Designing a minibinder against a Chitinophaga MORN repeat protein

This site on a MORN repeat protein from Chitinophaga poses a problem of mixed chemistry. Its strands and loops set aromatic and aliphatic side chains among charged and polar ones, so a binder must cover greasy surface without leaving buried polar groups short of partners.

Target sequence: MKKILLIIFSFGMMLSCQSQNTKHMERFNIEDFNQHSENGSRRWITADSTVIEEHSYAAGYARMEVPKNSLFQQYSLFYKNGNGKEQGLLFVRGNFQKGTWHYYDEGGRLEKTVDYDQPFGFTYEDLVKYCSSNNIDLHESHTFIDKRIAPQPEWDITYLNNGKNRVVTLDGKTGKKLKEVDQDIIR

The starting binder, a helical protein of 67 residues: MKELIRYAYEQGNLSYLKAIIEVYEEHPDATVEEIRELLKKKLEPYNTLEFLFEMFFREVEKFLKEN

This is the structural model for those sequences.
């Protein structure tokens, strides 16, 4: 009896999650967080080596999930009532949202979407090729990517080069190198 | 100042590092609350996430009060 109920419940939950793309965001498990958090934070590693962090803050909760070897975290915010507020992909080292983000009201209804790949004609895939061609390792802990939309779309790549931080700025539409400087950390 | 720069670097957000340096250089006598609003303004071009900014600013505030 209990095993049959668990199987049906788990199977139904999996199918529901798979069929509901971004129309409905999963809720934050507040009770589980409160049982395991320490000083408003919780971090653990799953069996498939995904790193998960959860935090409470004044306006609700945050959750970040980083699959093994990923350069992107799955980022989610939740209201104090546990309903999803926003979600999308965030680069692991830098100020860089990728792709379409989904925003929800307090009742859990999808309110809007934002495509953060616009207006960048020089895409992240183009940036990866640039880094590969220039021996810039995106997995290196000192490599950062920042995405600036104003006054013009631009990429900033920061990485260690001969003991200094090298900052390269690329035009976000064309990939033209606009600036390249080596800086001391104190700058 | 070096310690705040190291903190921002360790958080993996070099746009935050640039922002705090510029605010410090341009407004050396700003209050903690003024620094908060100036940092928000500096970070608007990056679409900085509200939660990440709040966590960053909590550490800035703690650092300023201790030094």
């Amino acid at each position: 009896m209990k095993k049959i109920l668990l199987i049906i419940f788990s199977f139904g939950m999996m199918l529901s999650c798979q069929s509901q793309n971004t129309k409905h965001m999963e809720r934050f498990n507040i009770e589980d967080f409160n049982q395991h958090s320490e000083n408003g934070s919780r971090r653990w590693i799953t069996a498939d080596s995904t790193v998960i962090e959860e935090h409470s803050y004044a306006a609700g909760y945050a959750r970040m999930e980083v699959p093994k070897n990923s350069l992107f975290q799955q980022y989610s915010l939740f209201y104090k009532n546990g309903n999803g507020k926003e979600q999308g992909l965030l680069f692991v080292r830098g100020n860089f949202q990728k792709g379409t983000w989904h925003y929800y009201d307090e009742g859990g209804r999808l309110e809007k979407t934002v495509d953060y790949d616009q207006p960048f004609g020089f895409t992240y895939e183009d940036l990866v090729k640039y880094c590969s061609s220039n021996n810039i390792d995106l997995h290196e802990s000192h490599t950062f990517i920042d995405k600036r939309i104003a006054p013009q779309p631009e990429w900033d790549i920061t990485y260690l080069n001969n003991g200094k931080n090298r900052v390269v700025t690329l035009d976000g539409k064309t990939g033209k190198k606009l600036k390249e400087v080596d800086q001391d950390i104190i700058r | 100042m070096k310690e705040l720069i190291r903190y921002a670097y360790e958080q993996g957000n070099l746009s935050y590092l640039k922002a705090i340096i510029e605010v410090y250089e341009e407004h050396p006598d700003a209050t903690v609350e003024e620094i908060r609003e100036l940092l928000k303004k500096k970070l608007e071009p990056y679409n900085t996430l509200e939660f990440l900014f709040e966590m960053f600013f909590r550490e800035v505030e703690k650092f300023l009060k201790e030094n």

At the outset, the binder's first two helices lie against target F144, T158 and I186, while a loop and the start of helix 4 reach from target R148 across to Y75 and Y57. All structures and outcomes here come from computation, and none from experiment. Each design is made from, and compared with, the best one so far, called the incumbent.

1. N47I changes a binder loop residue that rests against target Y116 and I149 and hydrogen-bonds to Q97 through its backbone. The mutation is predicted to improve binding, and this design becomes the incumbent. Isoleucine keeps those contacts and also packs against Q97, while farther away binder K18 gains a hydrogen bond to target Q183. A branched hydrocarbon probably suits the tyrosine and isoleucine neighbours better than an amide does.

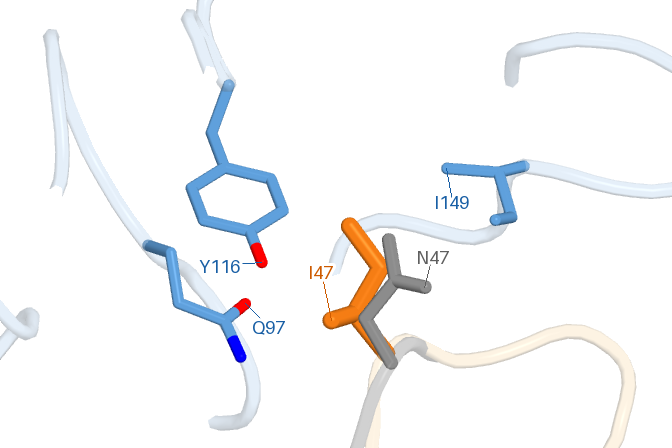
N47I beside target Q97, Y116 and I149, with the old side chain gray, the new one orange and target residues blue. In every panel, a dashed line is a polar contact in that particular model; the text follows the consensus of the predictions, so the two can differ.

2. F51H replaces the helix 4 ring that sits among target H55, Y57, A62, M64, Y75 and L77. The design scores about level with the incumbent, so F51 stays. Histidine keeps the same neighbours and adds hydrogen bonds to H55 and Y75. Those bonds may only repay the cost of taking a polar ring out of water.

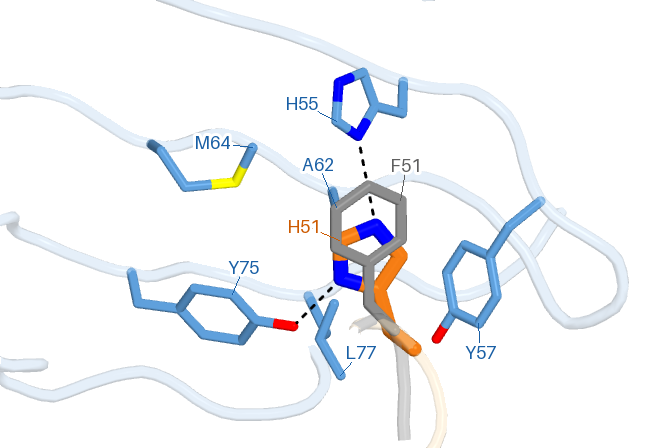
F51H among target H55, Y57, A62, M64, Y75 and L77.

3. K18W, I21V and L49P come together. In helix 2, K18 and I21 both touch target I186, and K18 also bonds to Q183; the loop residue L49 lies on target Y75, L90, Q97 and W101. The combination is predicted to weaken binding. Neither W18 nor V21 holds a lasting contact, and P49 misses target W101. Packing thins in two regions, so the blame cannot be assigned to one mutation.

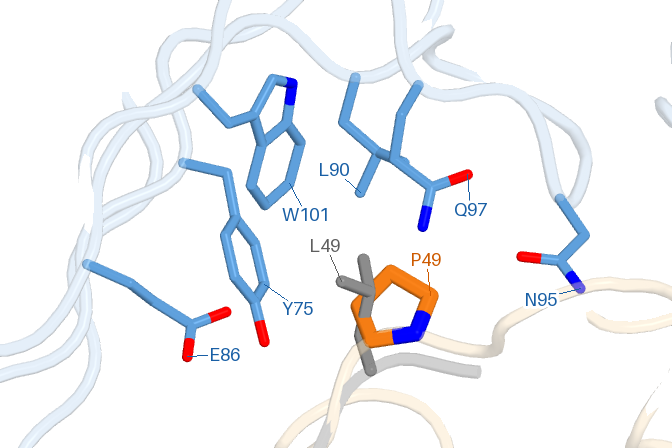
L49P with target Y75, L90, Q97 and W101.

4. L49P is now made alone, removing the leucine that covers target Y75, L90, Q97 and W101. The design scores below the incumbent. Proline reaches only Y75 and L90, and this change is evidently costly even with helix 2 unaltered. Its compact ring probably fills the patch less well and may also constrain the loop.

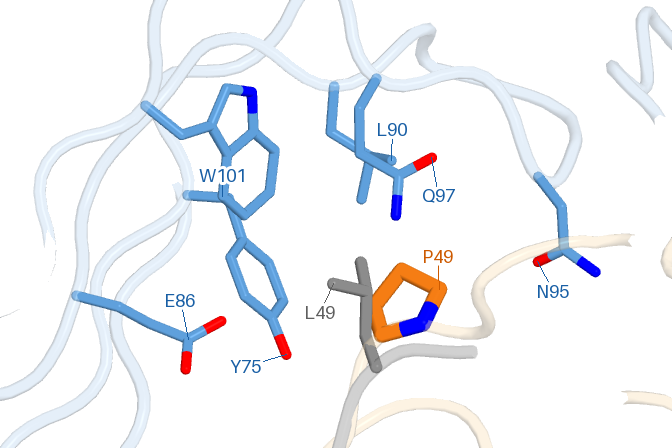
L49P near target Y75, E86, L90, N95, Q97 and W101.

5. G12W alters the loop after helix 1, where the glycine makes a backbone-to-backbone hydrogen bond with target G94. It is predicted to destabilize the complex greatly. That bond disappears, and the tryptophan only grazes target F144. The close approach of the two main chains likely depends on glycine's small size or its conformational freedom.

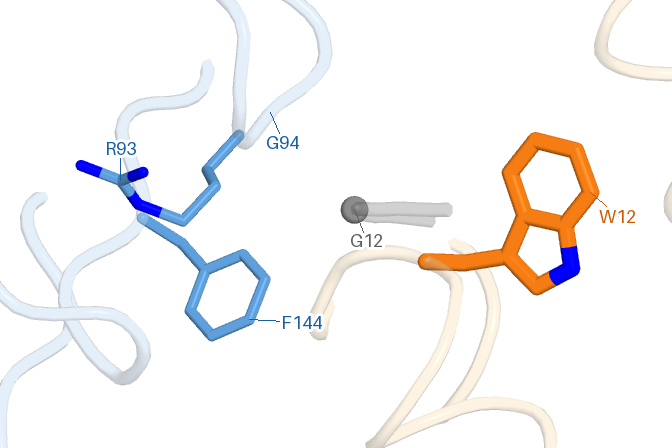
G12W with target R93, G94 and F144.

6. I5F changes a helix 1 residue that leans on target I186 and R187. The design scores far below the incumbent. Phenylalanine retains only I186, and binder S15 and K18 lose their hydrogen bonds to target D146 and Q183. The larger ring may disturb how the first two helices sit on the target.

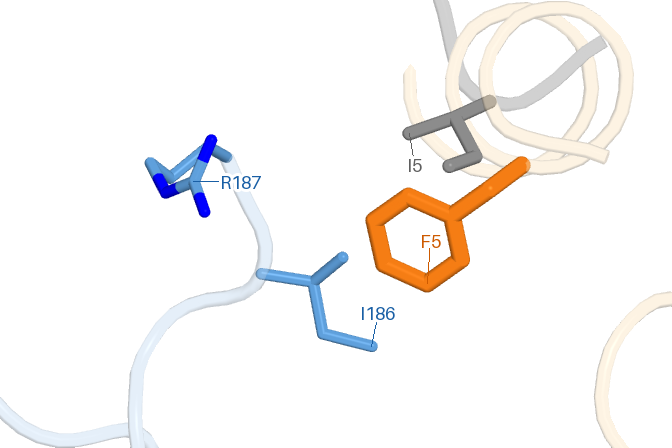
I5F beside target I186 and R187.

7. S15Y replaces the helix 2 serine that hydrogen-bonds to target D146. The mutation is predicted to impair binding severely. Tyrosine lies against D146 without bonding to it, and the bond from binder K18 to target Q183 is also lost. Crowding is a likely cause, since a large ring now occupies a place where the helix runs close to the target.

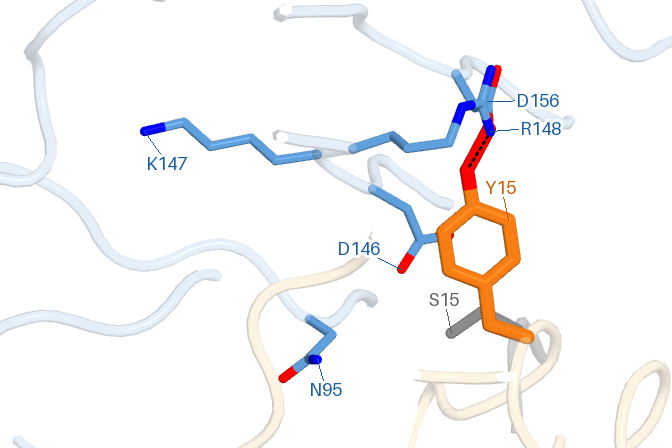
S15Y among target N95, D146, K147, R148 and D156.

8. L14Y changes the adjacent helix 2 residue, which rests on target F144 and T158. Binding is predicted to weaken sharply. Tyrosine keeps both partners, reaches target V167 and hydrogen-bonds to Q183, but binder I5, S15 and L17 lose contacts with target R187, D146 and I186, respectively. The longer side chain seems to gain its contacts at its neighbours' expense.

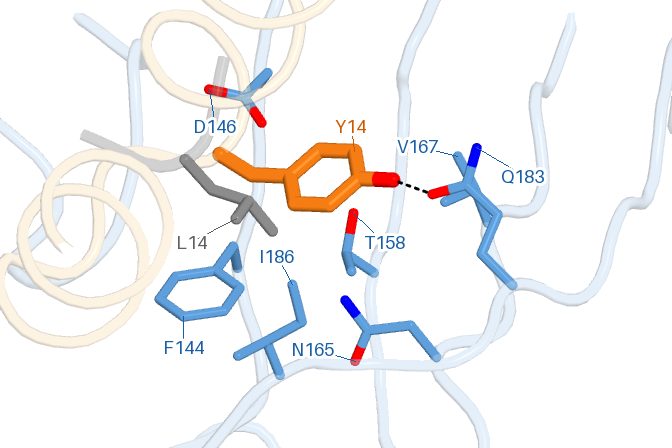
L14Y with target F144, T158, V167 and Q183.

9. L49F, E50N and M55P span the loop and helix 4. L49 covers the patch around target Y75; E50 packs and hydrogen-bonds with target Y57 and forms a salt bridge with K85; M55 just brushes Y57. The design scores far below the incumbent. The binder cannot be placed reliably, so its new contacts are unknown. A proline within a helix, a lost charge and extra bulk at position 49 are all plausible causes.

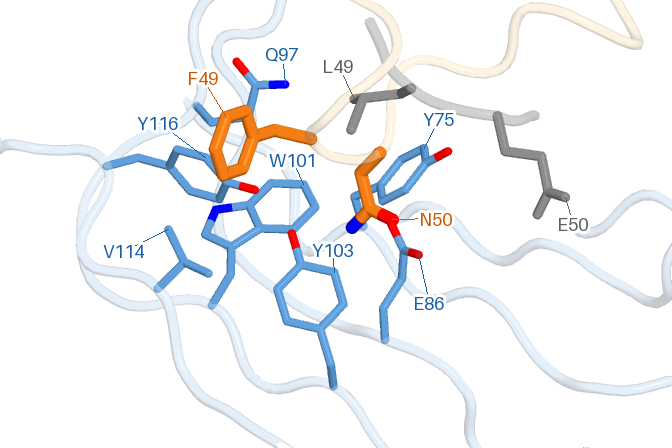
L49F and E50N, with the variant laid onto the earlier design's pose, near target Y75, E86, Q97 and W101.

10. L14S, S15L and L49F change residues that respectively meet target F144 and T158, bond to D146, and cover the Y75 patch. Together they are predicted to destabilize the complex severely. Again no dependable binding geometry emerges. L49F is common to this design and the previous one, but it is not isolated, and losing hydrocarbon at position 14 or crowding position 15 could matter as much.

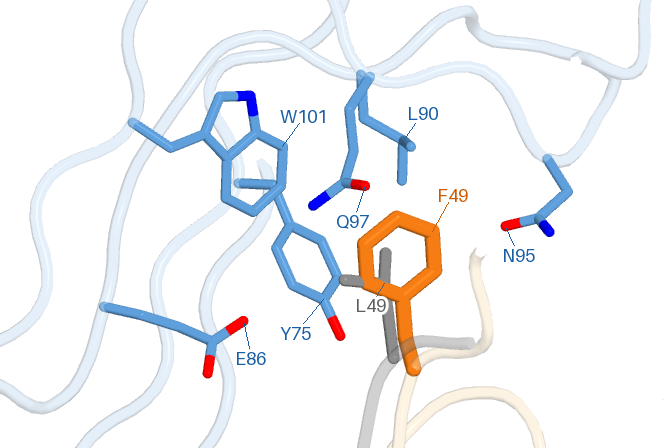
L49F with target Y75, L90, Q97 and W101.

11. Y46F, L52A and M55Q are combined. The loop residue Y46 contacts target N95, D146 and R148, while in helix 4 L52 touches target Y75 and M55 skims Y57. The set is predicted to impair binding greatly. F46 now lies against target K147 and R148, A52 hardly reaches Y75, and Q55 has no regular partner. The tyrosine hydroxyl may matter in these polar surroundings, though this design cannot separate the three effects.

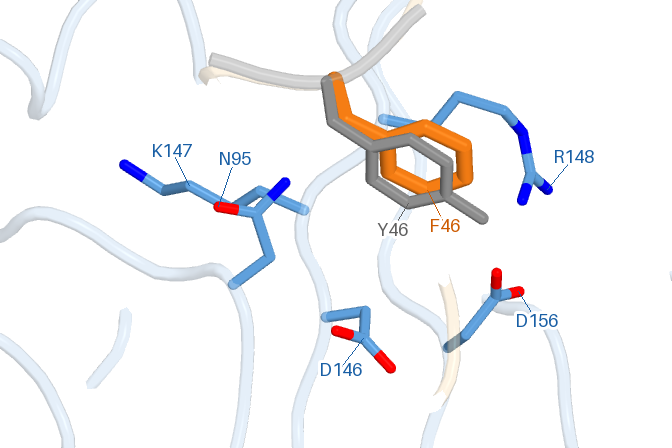
Y46F among target N95, D146, K147, R148 and D156.

12. L49N puts an amide in place of the leucine lying on target Y75, L90, Q97 and W101. It is predicted to weaken binding. Asparagine packs and hydrogen-bonds with Y75 but lets go of the rest. Because the two side chains are broadly similar in shape, the result suggests that nonpolar coverage is worth more here than a hydrogen bond.

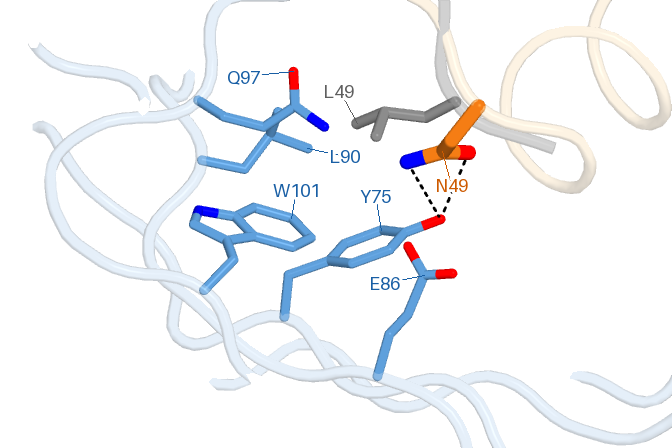
L49N beside target Y75, E86, L90, Q97 and W101.

13. Y9F, Y46K and I47D are made together. In helix 1, Y9 touches target F144 and bonds to the I186 backbone; Y46 meets target N95, D146 and R148; I47 meets target Q97, Y116 and I149. The design scores far below the incumbent. The binder shifts, leaving F9 against target I185, K46 without a stable contact and D47 near the like charge of target E86. Charging two loop residues that provided packing is a plausible cause, but Y9F may contribute.

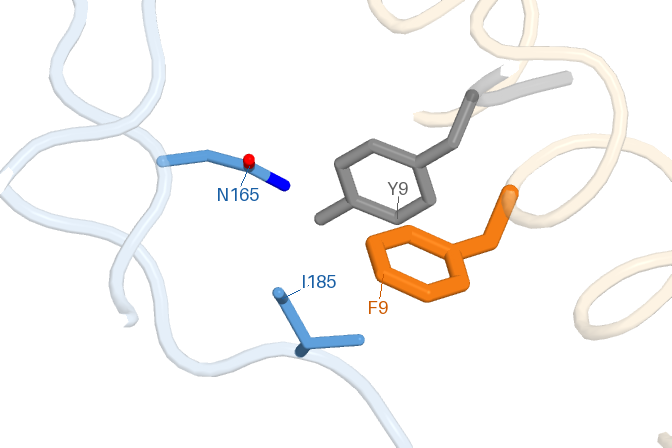
Y9F, with the old binder laid onto the new pose, near target N165 and I185.

14. L52A alone shortens the helix 4 leucine that touches target Y75. Predicted binding is essentially unchanged, and the incumbent keeps L52. Alanine makes only glancing contact with Y75, so this packing appears dispensable. The large loss in design 11 therefore more likely comes from Y46F, M55Q or the combination.

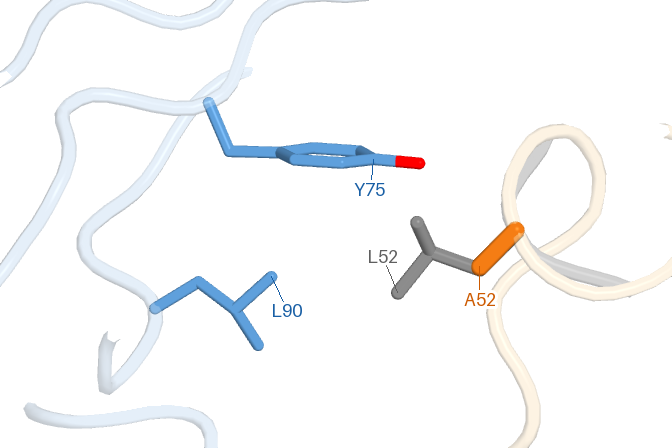
L52A with target Y75 and L90.

15. I5V, Q11K and S15A alter the first two helices. I5 leans on target I186 and R187, Q11 has no lasting contact, and S15 bonds to target D146. The mutations are predicted to strengthen binding, and all three join N47I in the new incumbent. V5 keeps both partners, K11 forms a salt bridge with target E53, and A15 only brushes D146. The new charge pair is an attractive explanation, although no mutation is isolated. The serine's hydrogen bond can be spared in this setting, which supports crowding as the problem with S15Y.

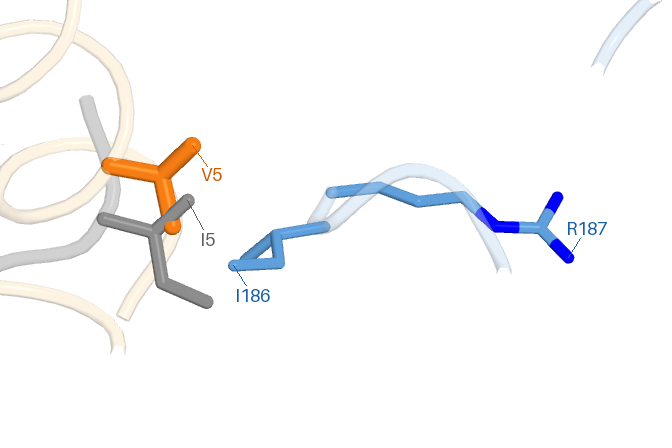
I5V beside target I186 and R187.

16. K18W, L49P and F51A change the lysine that meets target Q183 and I186, the leucine on the Y75 patch, and the ring among target H55, Y57, A62, M64, Y75 and L77. The design scores far below the incumbent. W18 touches both of the lysine's partners but lacks its hydrogen bond, P49 here retains the leucine's neighbours, and A51 reaches only Y57 and L77. Removing the ring probably adds to the cost already seen for L49P, though its share is uncertain.

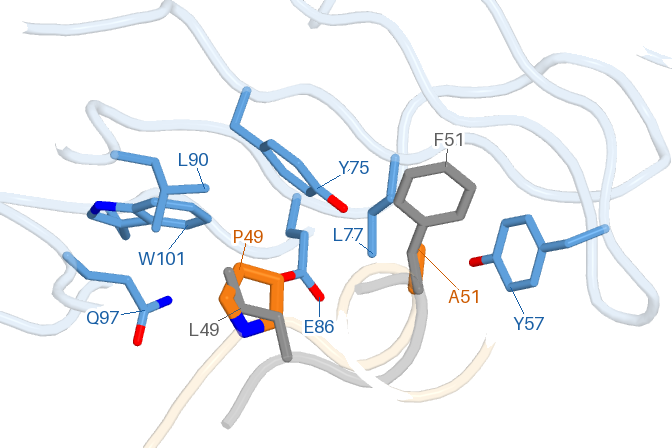
L49P and F51A with target Y57, Y75, L77, L90 and W101.

17. Y16E changes a helix 2 tyrosine that has no persistent contact with the target. It is predicted to destabilize the complex greatly. Glutamate finds no partner either, yet binder V5 and Y9 lose their contacts with target R187 and F144, and the salt bridge from binder K11 to target E53 breaks. Contacts at position 16 do not explain this; an effect on the binder's own fold or charge is possible.

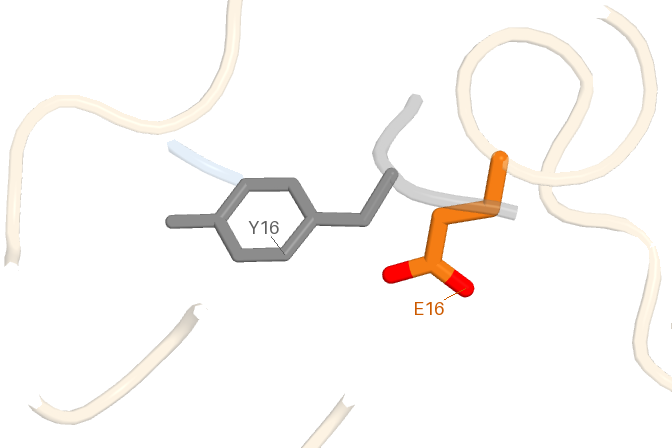
Y16E, with no target residue close enough to be drawn.

18. T48V swaps a hydroxyl for a methyl on a loop residue that has no consistent target partner in the incumbent. The design scores about the same, and T48 stays. Valine also remains out of contact, which probably explains why this change of polarity matters little.

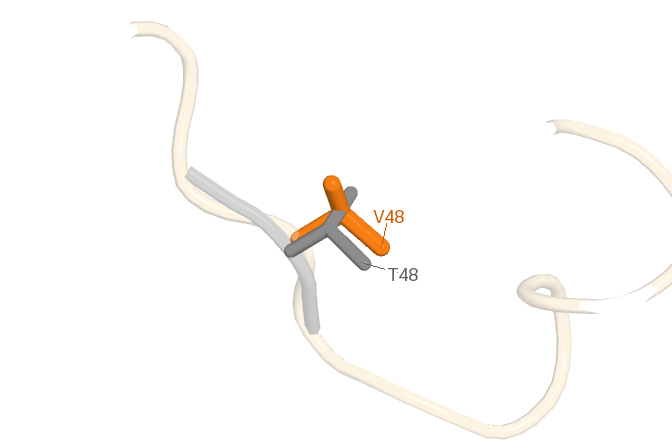
T48V, with no target residue near enough to appear.

The best overall is design 15, which carries I5V, Q11K, S15A and N47I. It scores far above the starting binder, and its interface is predicted with confidence.

Final sequence: MKELVRYAYEKGNLAYLKAIIEVYEEHPDATVEEIRELLKKKLEPYITLEFLFEMFFREVEKFLKEN

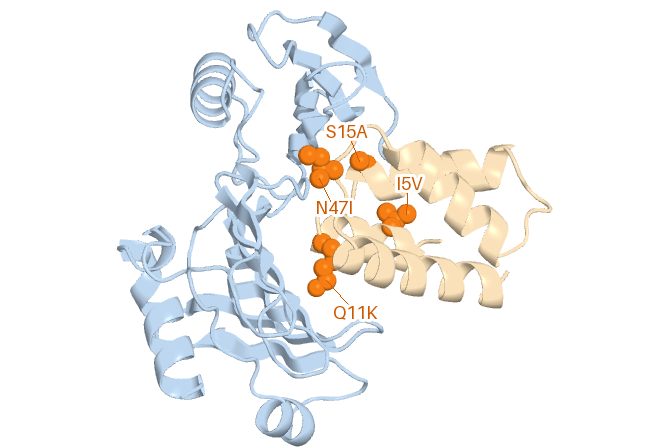
The whole final complex, with the target pale blue, the binder pale orange and the side chains that differ from the start as orange spheres.

The predictions favor a binder that lays nonpolar side chains along the loop and the start of helix 4. That means isoleucine at position 47 against target Q97, Y116 and I149, leucine at 49 across target Y75, L90 and W101, and a ring at 51, where histidine does about as well as phenylalanine. Binder Y46 beside target R148, and binder E50 paired with target K85, seem worth keeping, although both were changed only alongside other residues. Positions 48 and 52 tolerate valine and alanine, respectively.

Across the first two helices, the predictions favor a close fit with modest side chains: valine or isoleucine at 5, glycine at 12 against target G94, leucine at 14 on target F144 and T158, and alanine or serine at 15. Lysine at 11, facing target E53, belongs to the best combination. They disfavor large aromatics at 5, 12, 14 and 15, proline or asparagine at 49, and glutamate in place of binder Y16, even though that tyrosine has no regular contact with the target.